Designing a minibinder for a NIPSNAP domain-containing protein

The target was a NIPSNAP domain-containing protein from Chloroflexota, with this sequence: MAILQRRIFYGKVGKGAELIEHVRRMDAIMTDHGVVNSMKVLSDFNSGRTDRTDRIVVEFRYDSLSDMESVETQMLTEPGSQKDFDEFVAGLGELIHHSEVEHWRLHS

The starting design was an 80-residue minibinder: HPLRSPLAREFNEELRALYESGDYRFNDLIALFRKIFQAARERDDADLAGYFAAFSRLIFRLFMSGDEDLIEEFLEYFSQ

All the structures and binding outcomes here were predicted by computer, and none was measured.

Round one made two changes to the binder, R25N and R61W, which together were predicted to be highly detrimental to binding. R25, in a loop, had rested against the target's H98. R61, on helix 3, had formed a salt bridge with the target's E72 and leaned on L76. Tryptophan cannot supply that charge, and asparagine has much less reach than arginine. The variant could not be placed reliably on the target, so the cause remained open, and the starting design stayed the running best.

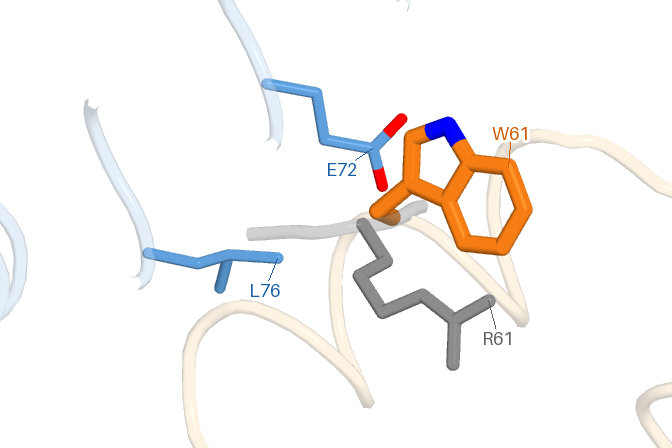
R61W near the target's E72 and L76, with the variant laid onto the earlier design's pose, the old side chain gray, the new one orange and target residues blue. These views use one predicted model apiece and draw its polar contacts as dashes; a bond that most other predictions lack is treated as absent in the text.

With R34Y and S65D, in round two, the binder was predicted to bind much less readily. R34, on helix 2, had lain across the target's A90 and G93 and paired its charge with E94, while S65, on helix 3, had only grazed the target's R7 and H103. No dependable complex emerged. Giving up the salt bridge may have been costly, though the added negative charge could also have mattered.

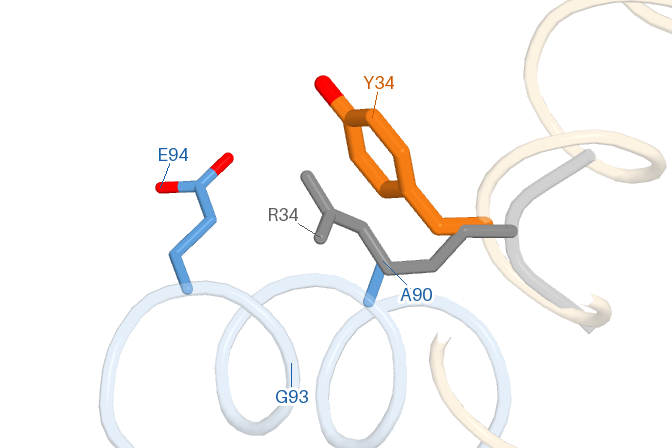
R34Y beside the target's A90, G93 and E94.

Under round three's A54S and I59M, both on helix 3, predicted binding improved. Position 54 had no lasting contact with the target before or after. I59 had sat against the target's V89, whereas M59 just brushed F85 and V89. A flexible, unbranched methionine may fit this hydrophobic patch more comfortably, but such light contacts hardly explained the gain, and neither change was tried alone. This became the running best.

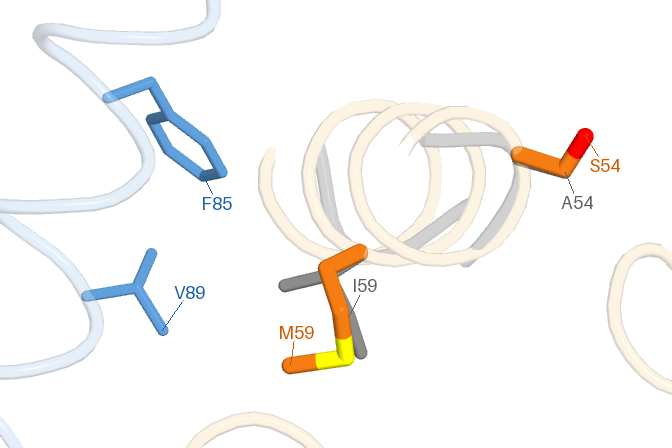
I59M and A54S, with the target's F85 and V89.

Round four combined F33L, F52W and M59S, and the predicted effect was severely detrimental. The binder's F33, on helix 2, had covered the target's D86, V89 and A90, and F52, on helix 3, had also met D86. Leucine offers less surface than phenylalanine, tryptophan needs more room, and serine removes the hydrophobic side chain beside the target's F85 and V89. Any of these could have spoiled the fit, and the variant had no clear binding position.

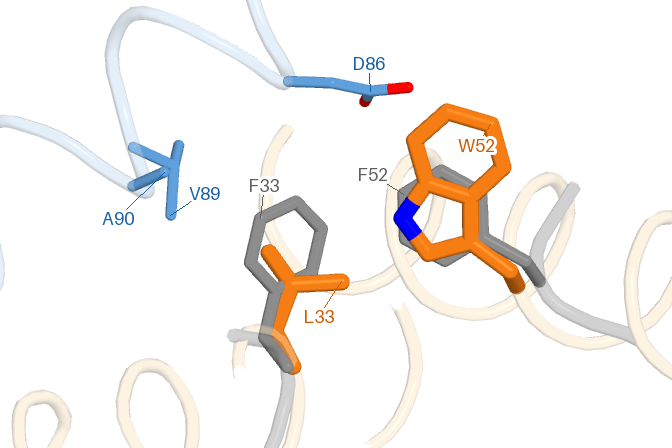
F33L and F52W, with the target's D86, V89 and A90.

Given F33Y and F37Y in round five, the binder was expected to bind less readily. Each change put a hydroxyl on a ring along helix 2. Y33 hydrogen-bonded to the target's D86 and stayed against V89, but no longer covered A90. Y37 lost the contacts F37 had made with D86 and A90, and the binder's R34 left A90 too. The new bond, even with added contact between the binder's N27 and the target's H98, apparently did not repay the lost packing.

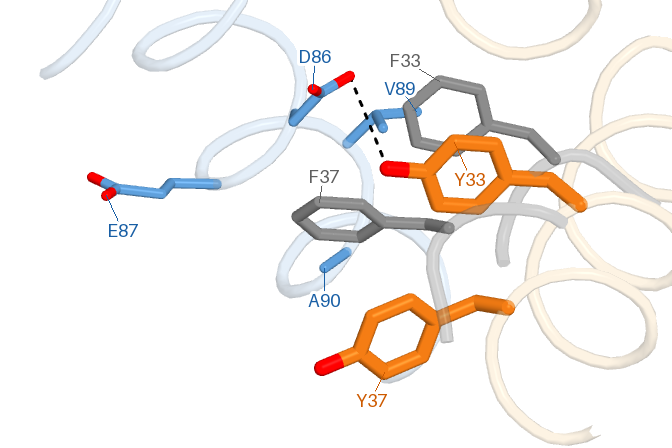
F33Y and F37Y, with the target's D86, E87, V89 and A90.

In round six, under N27D, M59I and M64R, modelled binding was badly impaired. D27, on helix 2, touched the target's H98 as well as H97, and I59 returned to V89. On helix 3, M64 had lain against the target's E72 and made backbone hydrogen bonds to Q5 and R7. R64 kept only the bond to Q5, although the binder's L62 picked one up with R7. Arginine might seem a natural partner for E72, yet no salt bridge appeared. A charge may be unwelcome there, but the other two changes could share the blame.

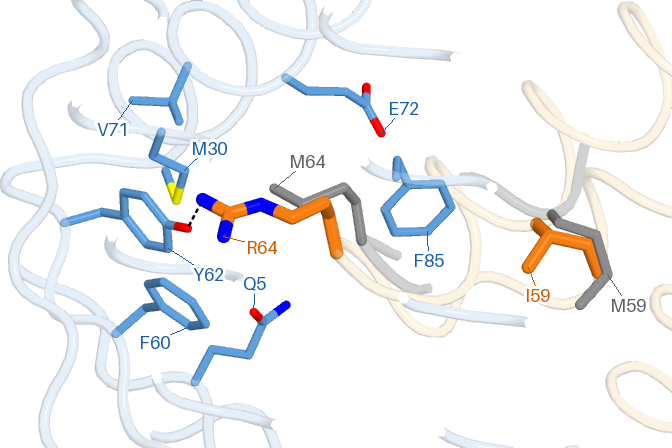
M64R and M59I, with target residues including Q5, V71, E72 and F85.

Round seven brought H1G, R41K and S65T, a combination predicted to be beneficial. Neither position 1, in a loop, nor position 41, on helix 2, engaged the target steadily in either form. S65 had been skimming the target's V101 and H103, while T65, with its extra methyl, lightly touched E72 and L76. The binder's F26 gained contact with the target's V89, while R34 lost G93 and M64 lost its backbone bond to R7. The binder seemed to have settled a little differently, though no single change could be credited. This became the running best, carrying A54S and I59M with it.

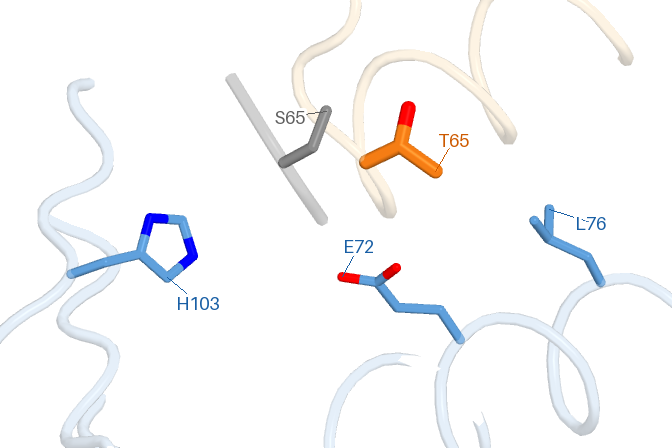
S65T, with the target's E72, L76 and H103.

With R25T and R57N, in round eight, the binder was predicted to bind far less readily. In the running best, both arginines hydrogen-bonded to the target's backbone, R25 at H97 and R57, from helix 3, at L76. T25 still touched H98 but lost the bond, and N57 left L76 to bond with Q82. The binder's M59 also came off the target's F85. Although R34 and R61 gained contacts, the result suggested that the long reach of one or both replaced arginines mattered.

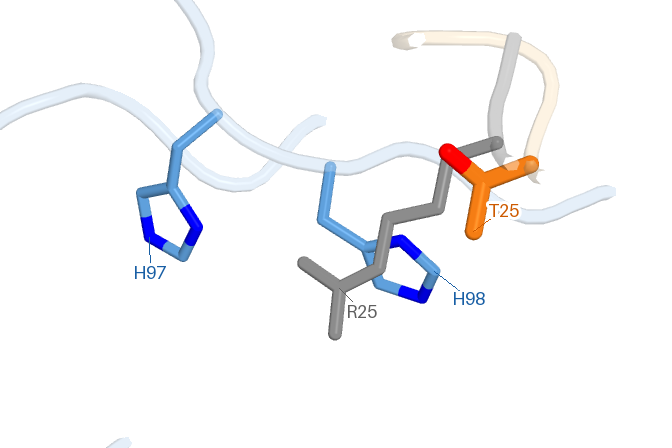
R25T beside the target's H97 and H98.

Under round nine's R25H and F33Y, predicted binding was impaired. H25 stayed against the target's H98 without bonding to the backbone of H97. Y33 again gained a hydrogen bond to the target's D86 and gave up A90, whose backbone now bonded to the binder's R34. Both designs containing Y33 had made this trade and fallen behind, hinting that an unadorned ring suits the site better.

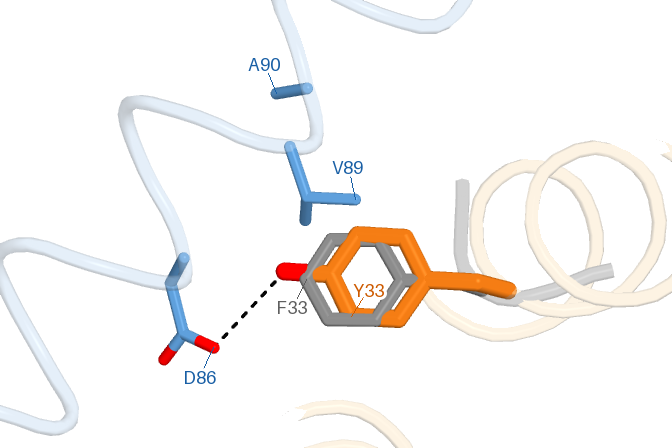
F33Y, with the target's D86, V89 and A90.

Round ten's R57T, F60V and M64A were, by prediction, strongly detrimental. All three shortened side chains on helix 3. F60 had nestled among the target's M75, L76, S81, Q82 and F85, M64 had covered E72, M75 and L76, and R57 had held L76. Removing so much from one largely hydrophobic patch probably left too little to grip it, and no convincing complex was found.

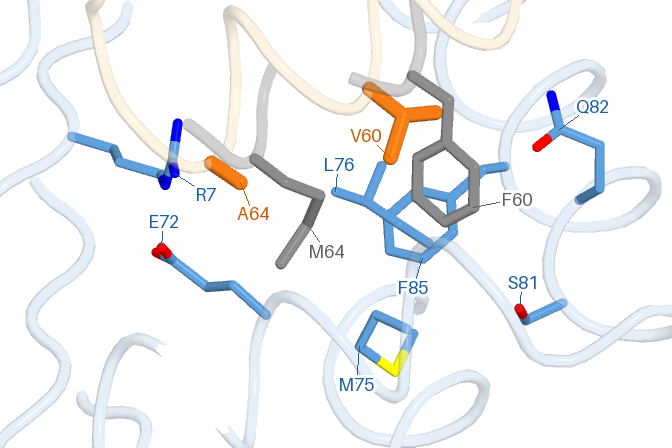
F60V and M64A, with target residues including E72, M75, L76 and F85.

Carrying S56R, R57S and R61Y in round eleven, the binder was expected to bind much less readily. On helix 3, S56 had been close enough to the target's Q82 for a backbone hydrogen bond, so arginine may have crowded it. Serine at 57 would struggle to reach the target's L76, which R61 by now only grazed. The binder's position was too uncertain to test these ideas.

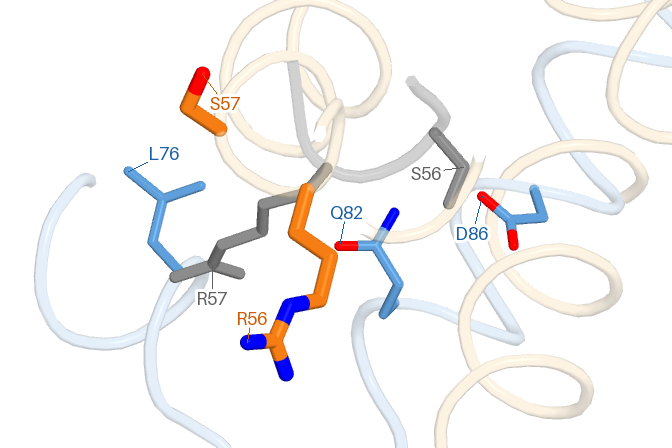
S56R and R57S near the target's L76, Q82 and D86, with the variant laid onto the earlier design's pose.

In round twelve, under R25E, R34Q and M64F, computed binding was greatly impaired. E25 hydrogen-bonded to the target's H98 instead of the H97 backbone. Q34 bonded to the target's E94 and the backbone of A90, but could not form a salt bridge. F64 reached the target's Q5, M30 and V71, kept E72 and M75, and left L76. Elsewhere the binder's N27 and F37 gained contacts, while F26 lost V89, M59 lost F85 and R57 lost its bond to L76. Plenty of new contacts had appeared, but seemingly at the expense of more useful ones.

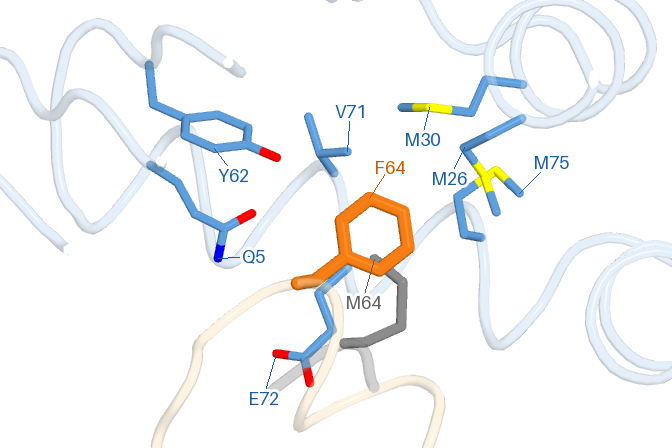
M64F, with target residues including Q5, M30, V71, E72 and M75.

Round thirteen paired F26W with R57N, and the predicted effect was very detrimental. F26, on helix 2, had rested on the target's V89, where a larger ring might not fit. Asparagine at 57 had already let go of the target's L76 in round eight. This time no trustworthy arrangement emerged, so the two effects could not be separated.

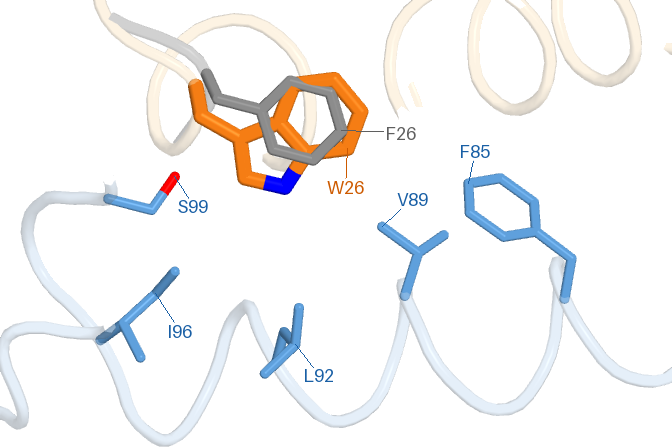
F26W near the target's F85, V89, L92, I96 and S99, with the variant laid onto the earlier design's pose.

With R25Y, R34Y and F63I, in round fourteen, the binder was predicted to bind far less readily. F63, on helix 3, had made a backbone hydrogen bond to the target's R7 and sat in a pocket lined by R7, F9, M26, F85 and F88. Isoleucine is hydrophobic too, but lacks the broad ring that presumably suits those aromatic neighbors. The tyrosines also replaced the arginines that held the target's H97 and E94. The variant could not be placed with confidence.

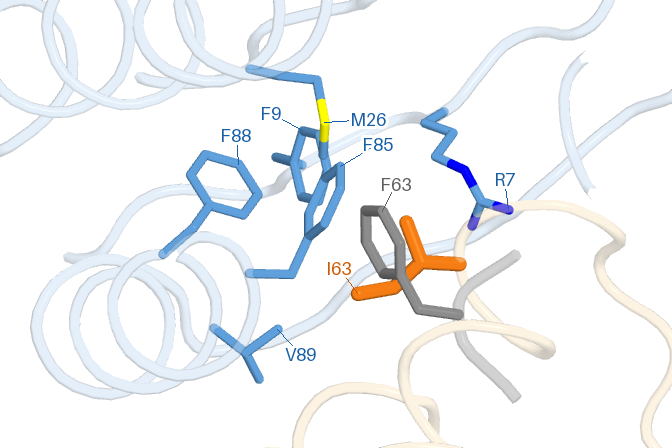
F63I, with the target's R7, F9, M26, F85, F88 and V89.

Under round fifteen's R25K and F60T, modelled binding was sharply impaired. K25 kept the positive charge and the contact with the target's H98, but not the bond to H97. T60 still touched the target's L76 and F85 and hydrogen-bonded to Q82, yet lost M75 and S81. The binder's F37 and F52 moved onto the target's D86, while F26 left V89 and R57 lost its bond to L76. A small polar side chain seemed a poor substitute for the ring, though the lysine may have contributed.

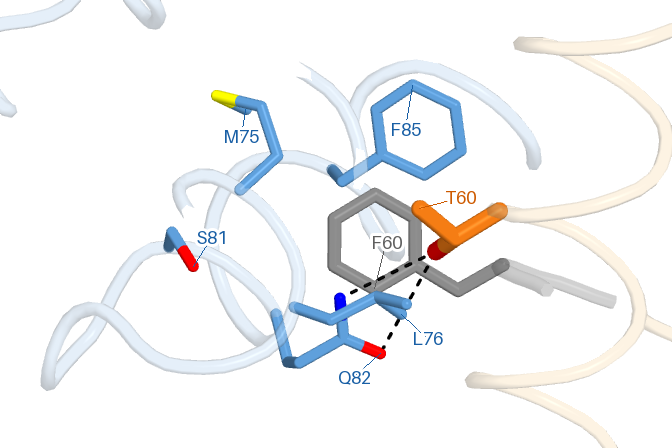
F60T, with the target's M75, L76, S81, Q82 and F85.

Round sixteen's S56N and M64H were predicted to be highly detrimental. Asparagine added bulk next to the target's Q82, and histidine put a rigid, polar ring where methionine had lain along the target's E72, M75 and L76. Either might disturb the seating of helix 3, and no reliable complex resulted.

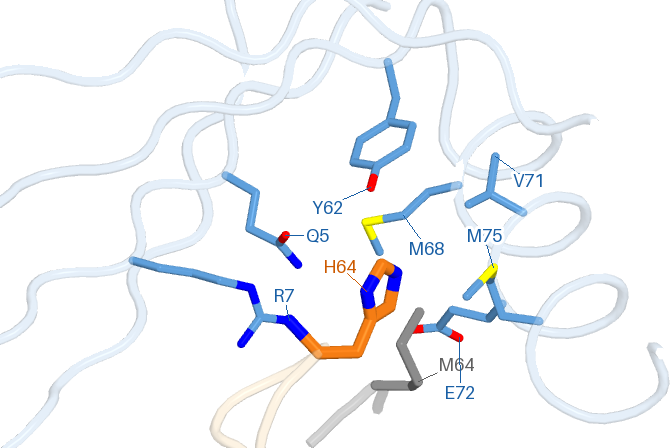
M64H, with target residues including R7, V71, E72 and M75.

Given S56T and M64Q in round seventeen, the binder was expected to bind much less readily. These changes looked gentler, since threonine adds only a methyl and glutamine is about as long as methionine. Still, the binder found no definite place on the target. Branching near the target's Q82, or a polar amide against M75 and L76, may have been enough.

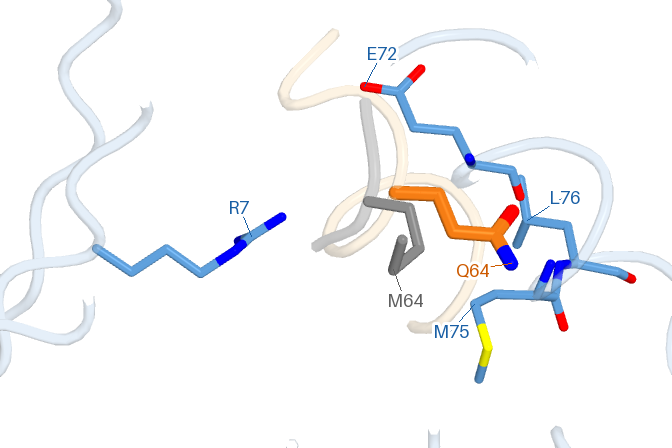
M64Q near the target's R7, E72, M75 and L76, with the variant laid onto the earlier design's pose.

In round eighteen, under F37Y and M59I, predicted binding was severely impaired, with no credible complex. In the running best, F37 had no persistent target contact, while M59 lay against the target's F85. Restoring isoleucine may have cost that contact, but the starting design had accommodated I59, so the contacts did not explain the size of the loss.

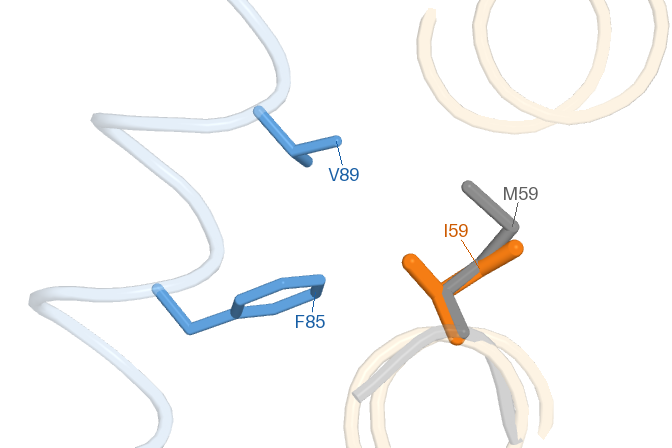
M59I near the target's F85 and V89, with the variant laid onto the earlier design's pose.

The overall best was the design from round seven, carrying H1G, R41K, A54S, I59M and S65T. It had a confidently modelled interface and was predicted to bind far better than the starting design. Its sequence was: GPLRSPLAREFNEELRALYESGDYRFNDLIALFRKIFQAAKERDDADLAGYFASFSRLMFRLFMTGDEDLIEEFLEYFSQ

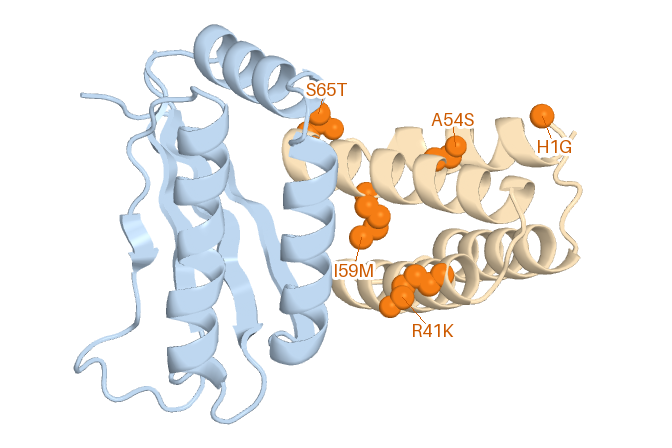
The whole final complex, with the target pale blue, the binder pale orange and the side chains that differ from the start as orange spheres.

So what does this target want? With the caution that changes always came in groups, the predictions favored a hydrophobic center on the binder: F63 in the target's pocket around F9, M26, F85 and F88, F60 and M64 over M75 and L76, and M59 against F85. From helix 2, they favored nonpolar F26, I30 and F33 around the target's V89. Around that center, they favored a small serine at 56 beside the target's Q82, N27 against H97, and long arginines, with R25 reaching the backbone of H97, R34 pairing with E94 and R57 reaching the backbone of L76.

The predictions went against designs that replaced those arginines, shrank the central rings, added hydroxyls to F33 or F37, enlarged S56, or swapped M64 for something smaller, more polar or bulkier. New hydrogen bonds were no guarantee of progress. The predicted gains came from modest changes at the margins of the interface or away from it, with the main anchoring side chains left in place.